# Side-chain changes in a nanobody against a peptidoglycan binding domain-containing protein

The starting design was a 122-residue nanobody (VHH) modelled against a peptidoglycan binding domain-containing protein from Sphingomonadales. Every structure and every effect on binding described here came from calculation, and none was measured.

Target sequence: MGPGIATGFLQRSLNALNRNGRDFTEIAVDRQIGGKTLAALQTFLQRRRPDGETILLKAVEALQGARYIKLAEQRPANEAFLYGWLAHRIS

Starting nanobody: QVQLQESGGGLVQAGGSLRLSCAVSGSISYDAIVGWYRQAPGKQREFVASIGARDITAYRDSVKGRFTISRDNAKNTVYLQMNSLKPEDTAVYYCNADDYDDGPDDRYYSYWGQGTQVTVSS

A model of the two together, with the target as the first chain:
């Protein structure tokens, strides 16, 4: 399983929650976890306590859900999978 | 280049079991929806089962309780365990992977194997 798509979700979520650059310098969405991504994550989690981690996870889950909606739009049989995925998502 | 190769089909008596394998070569996304479809002669291809992220699964109603989809990420292989087989399960079974590239081109990819015959005799 390749981690790059999930890393991209993290990077996009961090940038989108960054209050217009307020918390950290915007990072590249390069799908690789490097020092800049880790630093941004640490800064975000420190500055957005106590709820930041939960909010970040929700943003990542929203991006995953958007991908599965796209797959269901391409093939109706994937609608059954999407329904199950939504029923089992974390909050 | 993504390729799917099915194996495990064959002839079995009603009530018997078979396990189909779908070996995935090449790179697909961790959250690609991998599944099984089947087509009997003269009929439309129909969905059987699928598996995606966090091993969430979906099944056609007529196979629930009899078929189990699973996967082994170390072997990059998806399985369909078929128990309590009935003559109406006779079909060519195809492995499919649906994937989406969120890159600049935003492309949908659908990959298919060549199929494996399952024949259930009464």
């Amino acid at each position: 399983m390749g981690p790059g798509i999930a890393t991209g979700f993290l990077q996009r979520s961090l940038n989108a929650l960054n209050r217009n650059g307020r918390d950290f310098t915007e990072i590249a969405v390069d799908r690789q976890i490097g020092g800049k991504t880790l630093a941004a994550l640490q800064t975000f989690l420190q500055r957005r306590r106590p709820d930041g981690e939960t909010i970040l996870l929700k943003a990542v889950e929203a991006l995953q859900g958007a991908r599965y909606i796209k797959l269901a739009e391409q093939r109706p049989a994937n609608e059954a999978f999407l329904y199950g995925w939504l029923a089992h998502r974390i909050s | 280049q993504v390729q799917l190769q099915e194996s495990g089909g064959g002839l079995v008596q009603a009530g018997g079991s078979l396990r189909l394998s779908c070996a995935v070569s090449g790179s697909i996304s961790y959250d690609a929806i991998v599944g099984w479809y089947r087509q009997a002669p003269g009929k439309q291809r129909e969905f059987v089962a699928s598996i995606g992220a966090r091993d969430i699964t979906a099944y056609r109603d007529s196979v629930k309780g009899r078929f189990t989809i699973s996967r082994d990420n170390a072997k990059n292989t998806v399985y369909l365990q078929m128990n309590s087989l009935k003559p109406e399960d006779t079909a060519v079974y195809y492995c499919n992977a649906d994937d989406y590239d969120d890159g600049p081109d935003d492309r949908y990819y659908s990959y298919w194997g060549q199929g494996t015959q399952v024949t259930v005799s009464s």

Residues are numbered sequentially along each chain, not by an antibody scheme.

The nanobody sat on a largely helical surface, using all three CDR loops and part of its framework. In CDR1, Asp31 paired with the target's Arg67, and Ile33 lay against a mostly nonpolar patch around Tyr68 and Phe81. CDR2 continued along that patch toward Trp85 and His88. Aspartates in CDR3 met the target's Arg31, Arg67, Lys70 and Arg75, while framework residues Tyr37 and Phe47 covered its Ala77.

Each trial was built on, and compared with, the best design so far, called the template.

## Trial 1: Ala58Arg

Ala58, in CDR2, rested against the target's Ala80 and Phe81. Replacing it with arginine brought a large predicted loss, and the template stayed as it was. The complex could no longer be modelled with confidence, so there were no new contacts to read. A long, charged side chain probably could not fit where a methyl group had met a nonpolar surface.

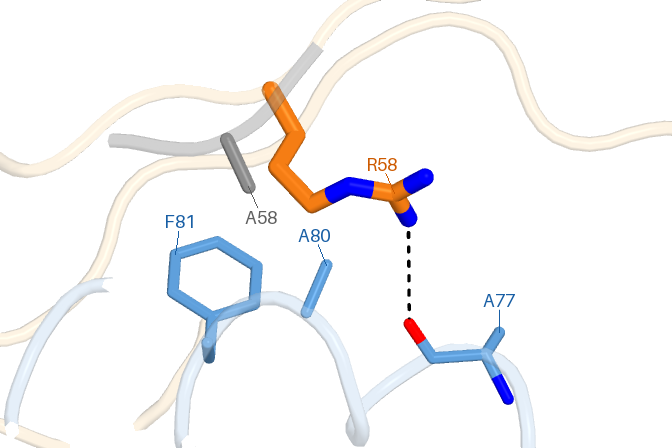
Ala58Arg beside target Ala77, Ala80 and Phe81, with the old side chain in gray, the new one in orange and target residues in blue. Dashes in these pictures mark polar contacts in a single prediction; the discussion ignores those that don't recur across predictions.

## Trial 2: Asp31Glu

Besides its salt bridge to the target's Arg67, Asp31 in CDR1 hydrogen-bonded to Gln64, made a backbone hydrogen bond with Tyr68 and lay against all three. The calculation favored glutamate, which entered the template.

Glu31 kept the salt bridge and the backbone bond, and touched Gln64 without hydrogen-bonding to it. The nanobody's Asp99, Tyr100 and Asp101 gained contacts with the target's Met1, Arg67 and Ile5, respectively, while its Tyr30 and Asp106 lost some. The extra methylene may have preserved the charge pair while letting the loops settle better.

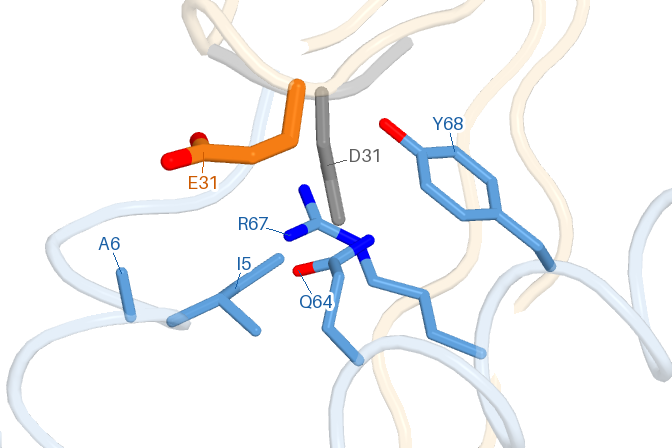
Asp31Glu with target Gln64, Arg67 and Tyr68.

## Trial 3: Ser27Glu/Arg54Glu

Ser27 in CDR1 only grazed the target's Met1. Arg54 in CDR2 leaned on its Trp85 and hydrogen-bonded to the backbone of Trp85 and His88. Together the changes gave a predicted gain, and both were carried forward.

Glu27 remained peripheral, but Glu54 hydrogen-bonded to the target's His88 and formed a salt bridge with Arg89. Trading a positive charge for a negative one beside an arginine is a plausible explanation. Neither change was tested alone, however, and both made the nanobody more acidic against a basic surface.

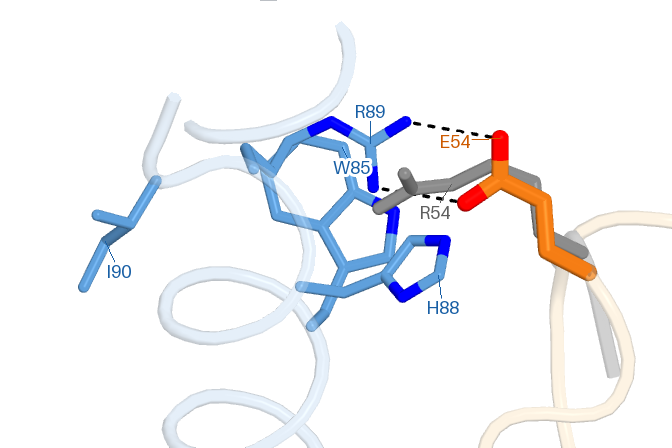
Arg54Glu with target Trp85, His88 and Arg89.

## Trial 4: Asp99Pro

Asp99 in CDR3 touched the target's Met1 and formed a salt bridge with Arg67. Proline was strongly disfavored by the calculation and was not kept.

Pro99 merely brushed the target's Arg67 and Leu71. The nanobody's Ser29 and Glu31 also lost their polar links to Arg67, and new contacts made by Tyr100 did not compensate. Removing the charge and constraining the backbone probably disrupted the whole cluster around that arginine.

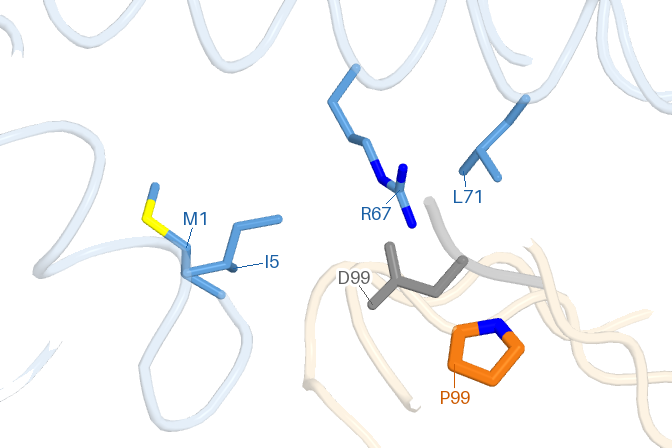
Asp99Pro with target Met1, Arg67 and Leu71.

## Trial 5: Tyr100Thr

Tyr100 in CDR3 lay across the target's Arg67, Lys70 and Leu71, and made a backbone hydrogen bond with Arg67. A large predicted loss followed the change to threonine, leaving the template unchanged.

Thr100 still reached Arg67 and Leu71, but the Lys70 contact and the backbone bond were gone. Arginine and lysine have long hydrocarbon stems that an aromatic ring can cover, and threonine was probably too short to do the same.

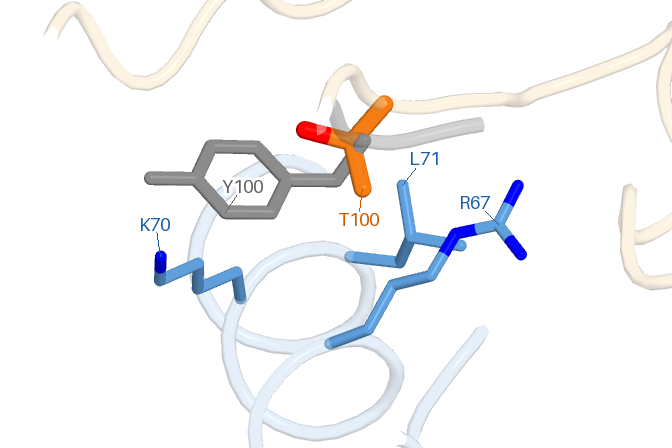
Tyr100Thr with target Arg67, Lys70 and Leu71.

## Trial 6: Glu31Val/Glu54Ser

Glu31 in CDR1 paired with the target's Arg67 and contacted Gln64 and Tyr68, while Glu54 in CDR2 engaged His88 and Arg89. The calculation heavily disfavored the double change, and it was dropped.

Val31 fitted against Gln64, Arg67 and Tyr68 and kept the backbone bond, and Ser54 hydrogen-bonded to Arg89. Both salt bridges had disappeared, though. Neutral contacts apparently could not replace them, but the cost could not be divided between the positions.

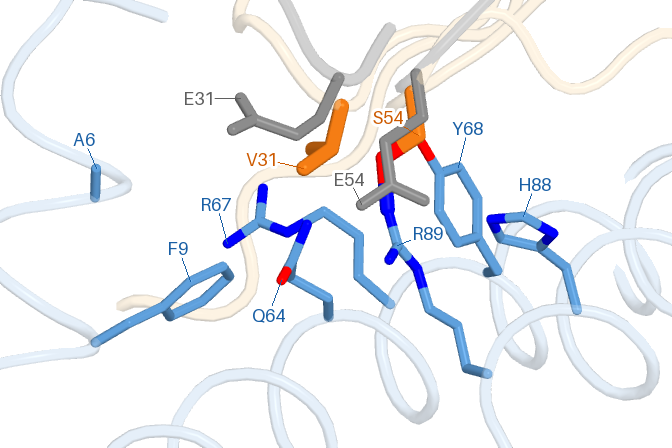
Glu31Val/Glu54Ser with target Gln64, Arg67, Tyr68, His88 and Arg89.

## Trial 7: Ile33Pro

Ile33 in CDR1 nestled among the target's Tyr68, Leu71, Asn78 and Phe81. With proline there, the predicted loss was large and the template was retained. No reliable binding arrangement emerged. Proline lacks both isoleucine's reach and a backbone NH, so it may have left the patch unfilled, distorted the end of the loop, or both.

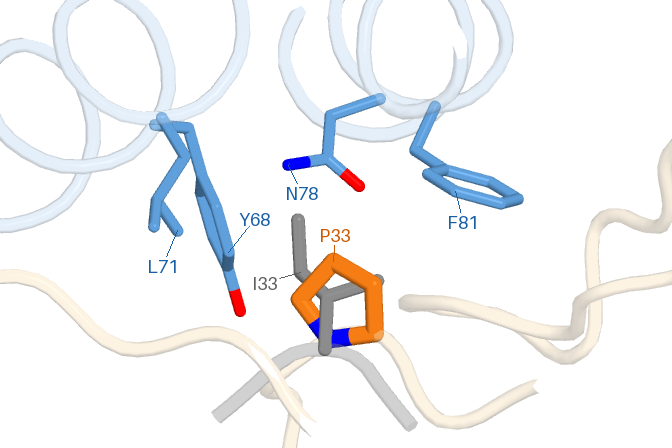
Ile33Pro with target Tyr68, Leu71, Asn78 and Phe81.

## Trial 8: Glu54Ser/Tyr100Trp

Glu54 in CDR2 bonded to the target's His88 and Arg89, and Tyr100 in CDR3 covered Arg67, Lys70 and Leu71. This pair produced a predicted loss and was set aside.

Ser54 again offered Arg89 a hydrogen bond in place of a salt bridge. Trp100 kept the backbone bond to Arg67, but its packing shifted from that residue toward Gln74. Either change could have been responsible. The milder loss than in trial 6, which shared Glu54Ser, suggested that Val31 had added to the cost there.

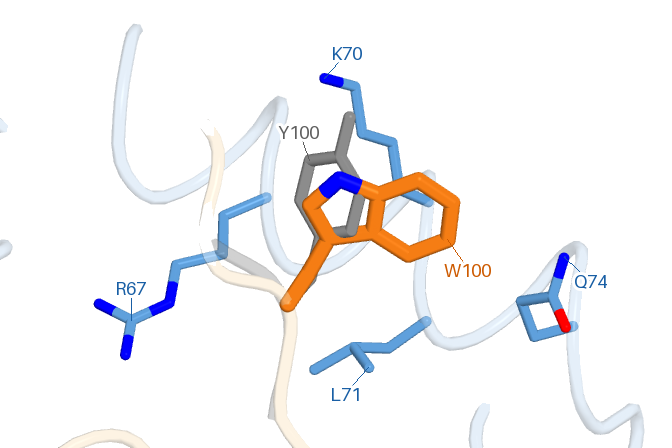
Tyr100Trp with target Arg67, Lys70, Leu71 and Gln74.

## Trial 9: Tyr111Trp

Tyr111, at the end of CDR3, rested on the target's Met1 and hydrogen-bonded to its backbone. Tryptophan yielded a predicted gain and became part of the template.

Trp111 stayed against Met1 without the hydrogen bond, and the nanobody's Asp99 no longer touched that methionine. The broader ring may have covered the nonpolar side chain better, although the contacts alone did not explain the gain.

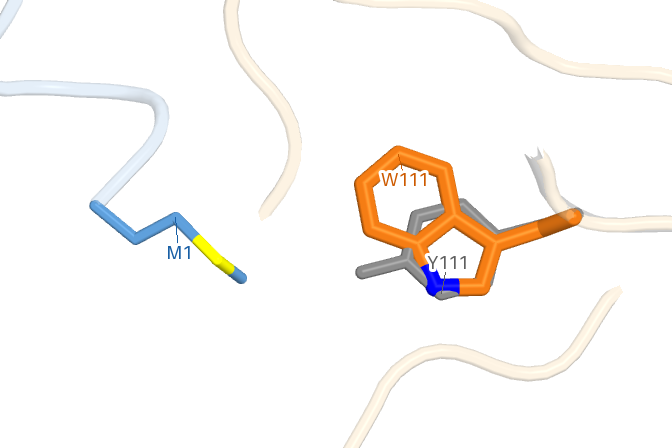
Tyr111Trp with target Met1.

## Trial 10: Glu31Thr

Glu31 in CDR1 lay against the target's Gln64 and Arg67, with a salt bridge to the latter and a backbone bond to Tyr68. Threonine was sharply disfavored by the calculation, so glutamate stayed.

Thr31 kept the backbone bond and hydrogen-bonded to both Gln64 and Arg67, but could not form a salt bridge. Taken with the aspartate and valine variants, this suggested that the site preferred a negative charge, best presented on the longer side chain.

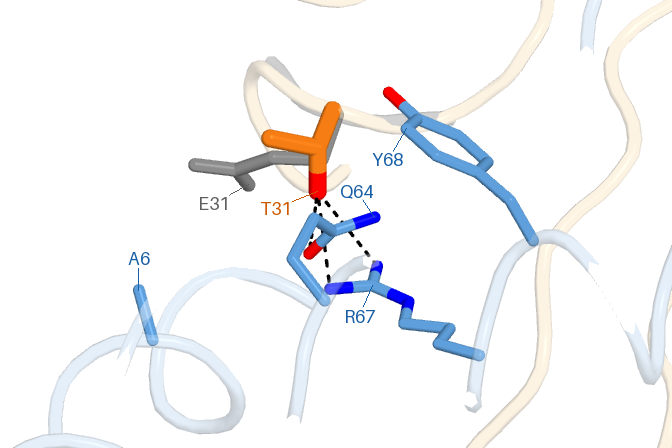
Glu31Thr with target Gln64, Arg67 and Tyr68.

## Trial 11: Ser29Met/Glu54Ile

Ser29 in CDR1 sat against the target's Gly2 and hydrogen-bonded to its backbone and to Arg67. Glu54 in CDR2 paired with Arg89. The result was a large predicted loss, and neither change was kept.

Met29 found no stable partner, and Ile54 lay on the target's Trp85 and His88 with no link to Arg89. The nanobody's Glu31 also lost its hold on Gln64 and Tyr68. Giving up polar interactions at both sites probably outweighed the added nonpolar contact.

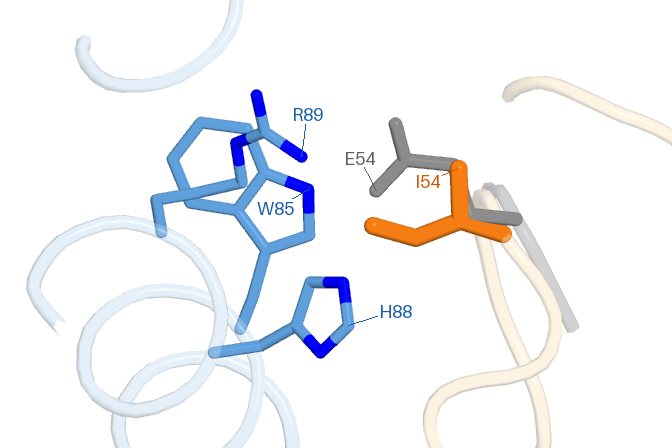
Glu54Ile with target Trp85, His88 and Arg89.

## Trial 12: Asp98Gln

Asp98 in CDR3 formed a salt bridge with the target's Arg75 and a hydrogen bond with Asn78. Glutamine came with a large predicted loss and was discarded.

Gln98 hydrogen-bonded to both residues, so it kept the partners without the charge pairing. Framework residue Trp112 also lost contact with Arg75. As at position 31, a neutral polar group seemed a poor substitute for a carboxylate facing an arginine.

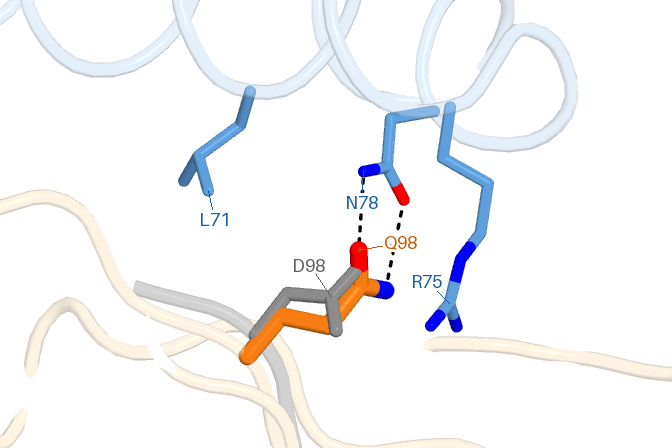
Asp98Gln with target Leu71, Arg75 and Asn78.

## Trial 13: Asp98Glu/Gly103Tyr

Both changes lay in CDR3, where Asp98 engaged the target's Arg75 and Asn78, and Gly103 scarcely reached its Arg31. Predicted binding was essentially unchanged, and the template stood.

Glu98 preserved the salt bridge and hydrogen bond and added contact with the target's Leu71. Tyr103 lay against Arg12 and Val29 and made a backbone bond with Arg31, but the nanobody's Tyr100 lost its grip on Arg67. Gains and losses may have cancelled. The contrast with glutamine suggested that charge mattered more than length at position 98, though Tyr103 could have masked a cost.

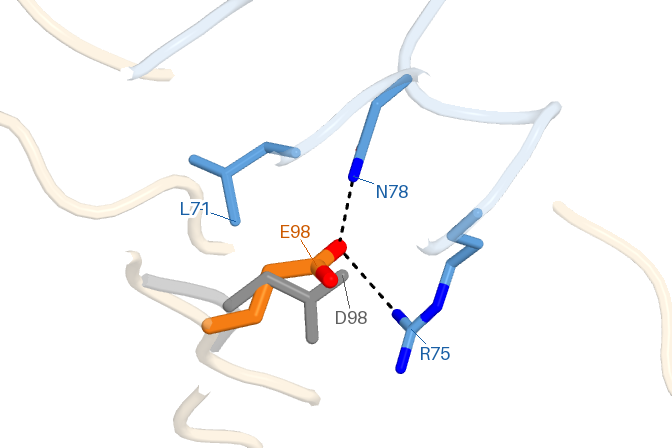
Asp98Glu with target Leu71, Arg75 and Asn78.

## Trial 14: Tyr100Leu/Tyr109Ala

In CDR3, Tyr100 spanned the target's Arg67, Lys70 and Leu71, while Tyr109 touched Met1. The calculation strongly disfavored replacing the two rings, and both tyrosines remained.

Leu100 retained the same partners and the backbone bond, whereas Ala109 made no lasting contact. The nanobody's Ser29 and Glu31 both let go of Arg67. The loss may have come from uncovering Met1, from disturbing the Arg67 cluster, or from both.

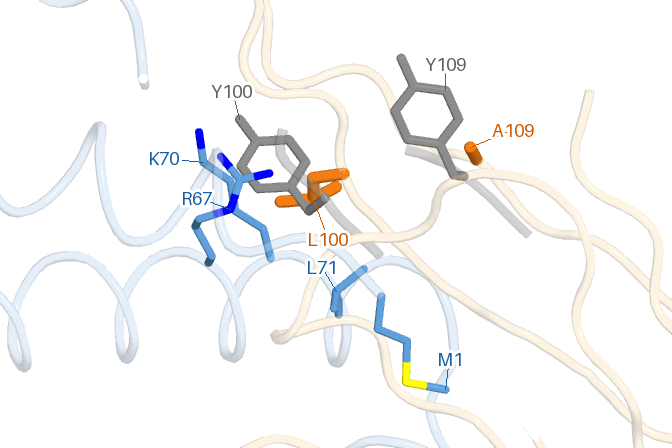
Tyr100Leu/Tyr109Ala with target Met1, Arg67, Lys70 and Leu71.

## Trial 15: Tyr109Gln

Here Tyr109, the CDR3 residue resting on the target's Met1, was changed alone. Glutamine caused a large predicted loss and was not adopted.

Like alanine, Gln109 had no persistent contact with the target, and the nanobody's Glu31 lost its packing against Arg67. The ring probably helped by covering Met1 and perhaps by supporting the loop. Losing it might therefore explain much of trial 14, leaving the effect of Leu100 unresolved.

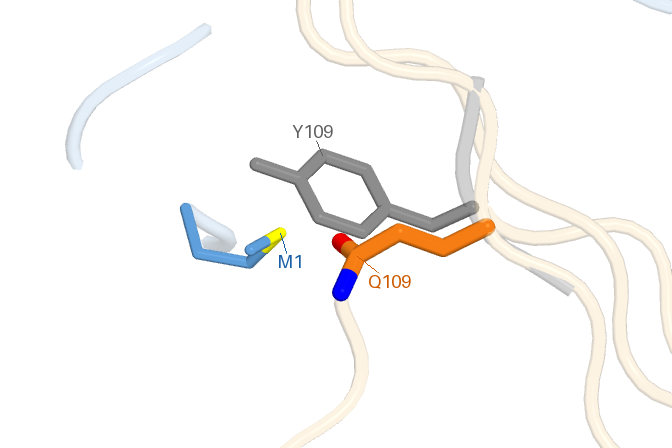
Tyr109Gln with target Met1.

## Trial 16: Asp102Lys

Asp102 in CDR3 formed a salt bridge with the target's Arg12. Reversing its charge led to a large predicted loss, so the template was kept.

Lys102 made only glancing contact with Arg12, and framework residue Trp112 lost contact with the target's Arg75. The likely cause was the replacement of an attractive pair with like charges.

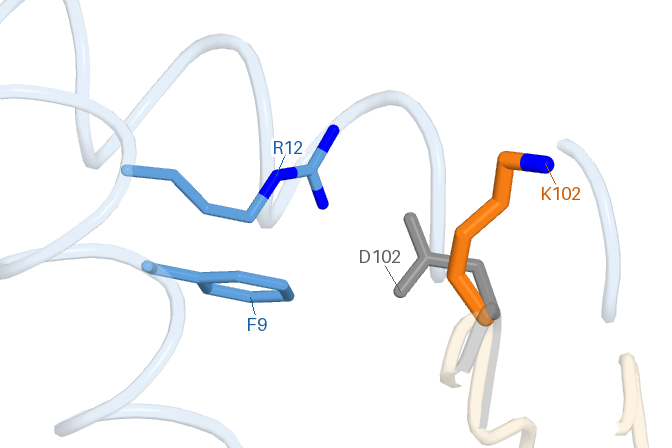
Asp102Lys with target Phe9 and Arg12.

## The resulting design

The best design was the template from trial 9, carrying Ser27Glu/Asp31Glu/Arg54Glu/Tyr111Trp. It showed a large predicted gain over the start, and its interface was modelled with confidence.

Final nanobody: QVQLQESGGGLVQAGGSLRLSCAVSGEISYEAIVGWYRQAPGKQREFVASIGAEDITAYRDSVKGRFTISRDNAKNTVYLQMNSLKPEDTAVYYCNADDYDDGPDDRYYSWWGQGTQVTVSS

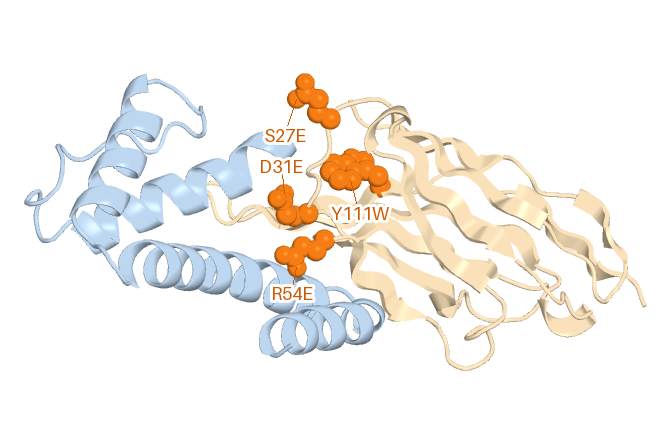
The final complex, with the target in pale blue, the nanobody in pale orange and side chains that differ from the start as orange spheres.

## What this target wants from a binder

Above all, the predictions favored acidic side chains facing the target's arginines: Glu31 and Asp99 at Arg67, an acid at position 98 for Arg75, and Asp102 at Arg12. Glu54 at Arg89 fitted this pattern, although it was never changed alone.

They also favored well-fitted nonpolar contacts. The nanobody's Ile33 and Ile56 covered the patch around the target's Phe81, with a small Ala58 beside Ala80, though Ile56 went untested. Tyr100 suited the surface formed by the target's Arg67, Lys70 and Leu71. Tyr109 and Trp111 were favored against Met1, a chain end that might sit differently in a longer protein.

The calculations argued against neutral replacements for the paired acids, even ones that kept hydrogen bonds. They likewise disfavored positive charge at nanobody positions 58 and 102, proline at 33 and 99, and smaller polar residues in place of the rings at 100 and 109.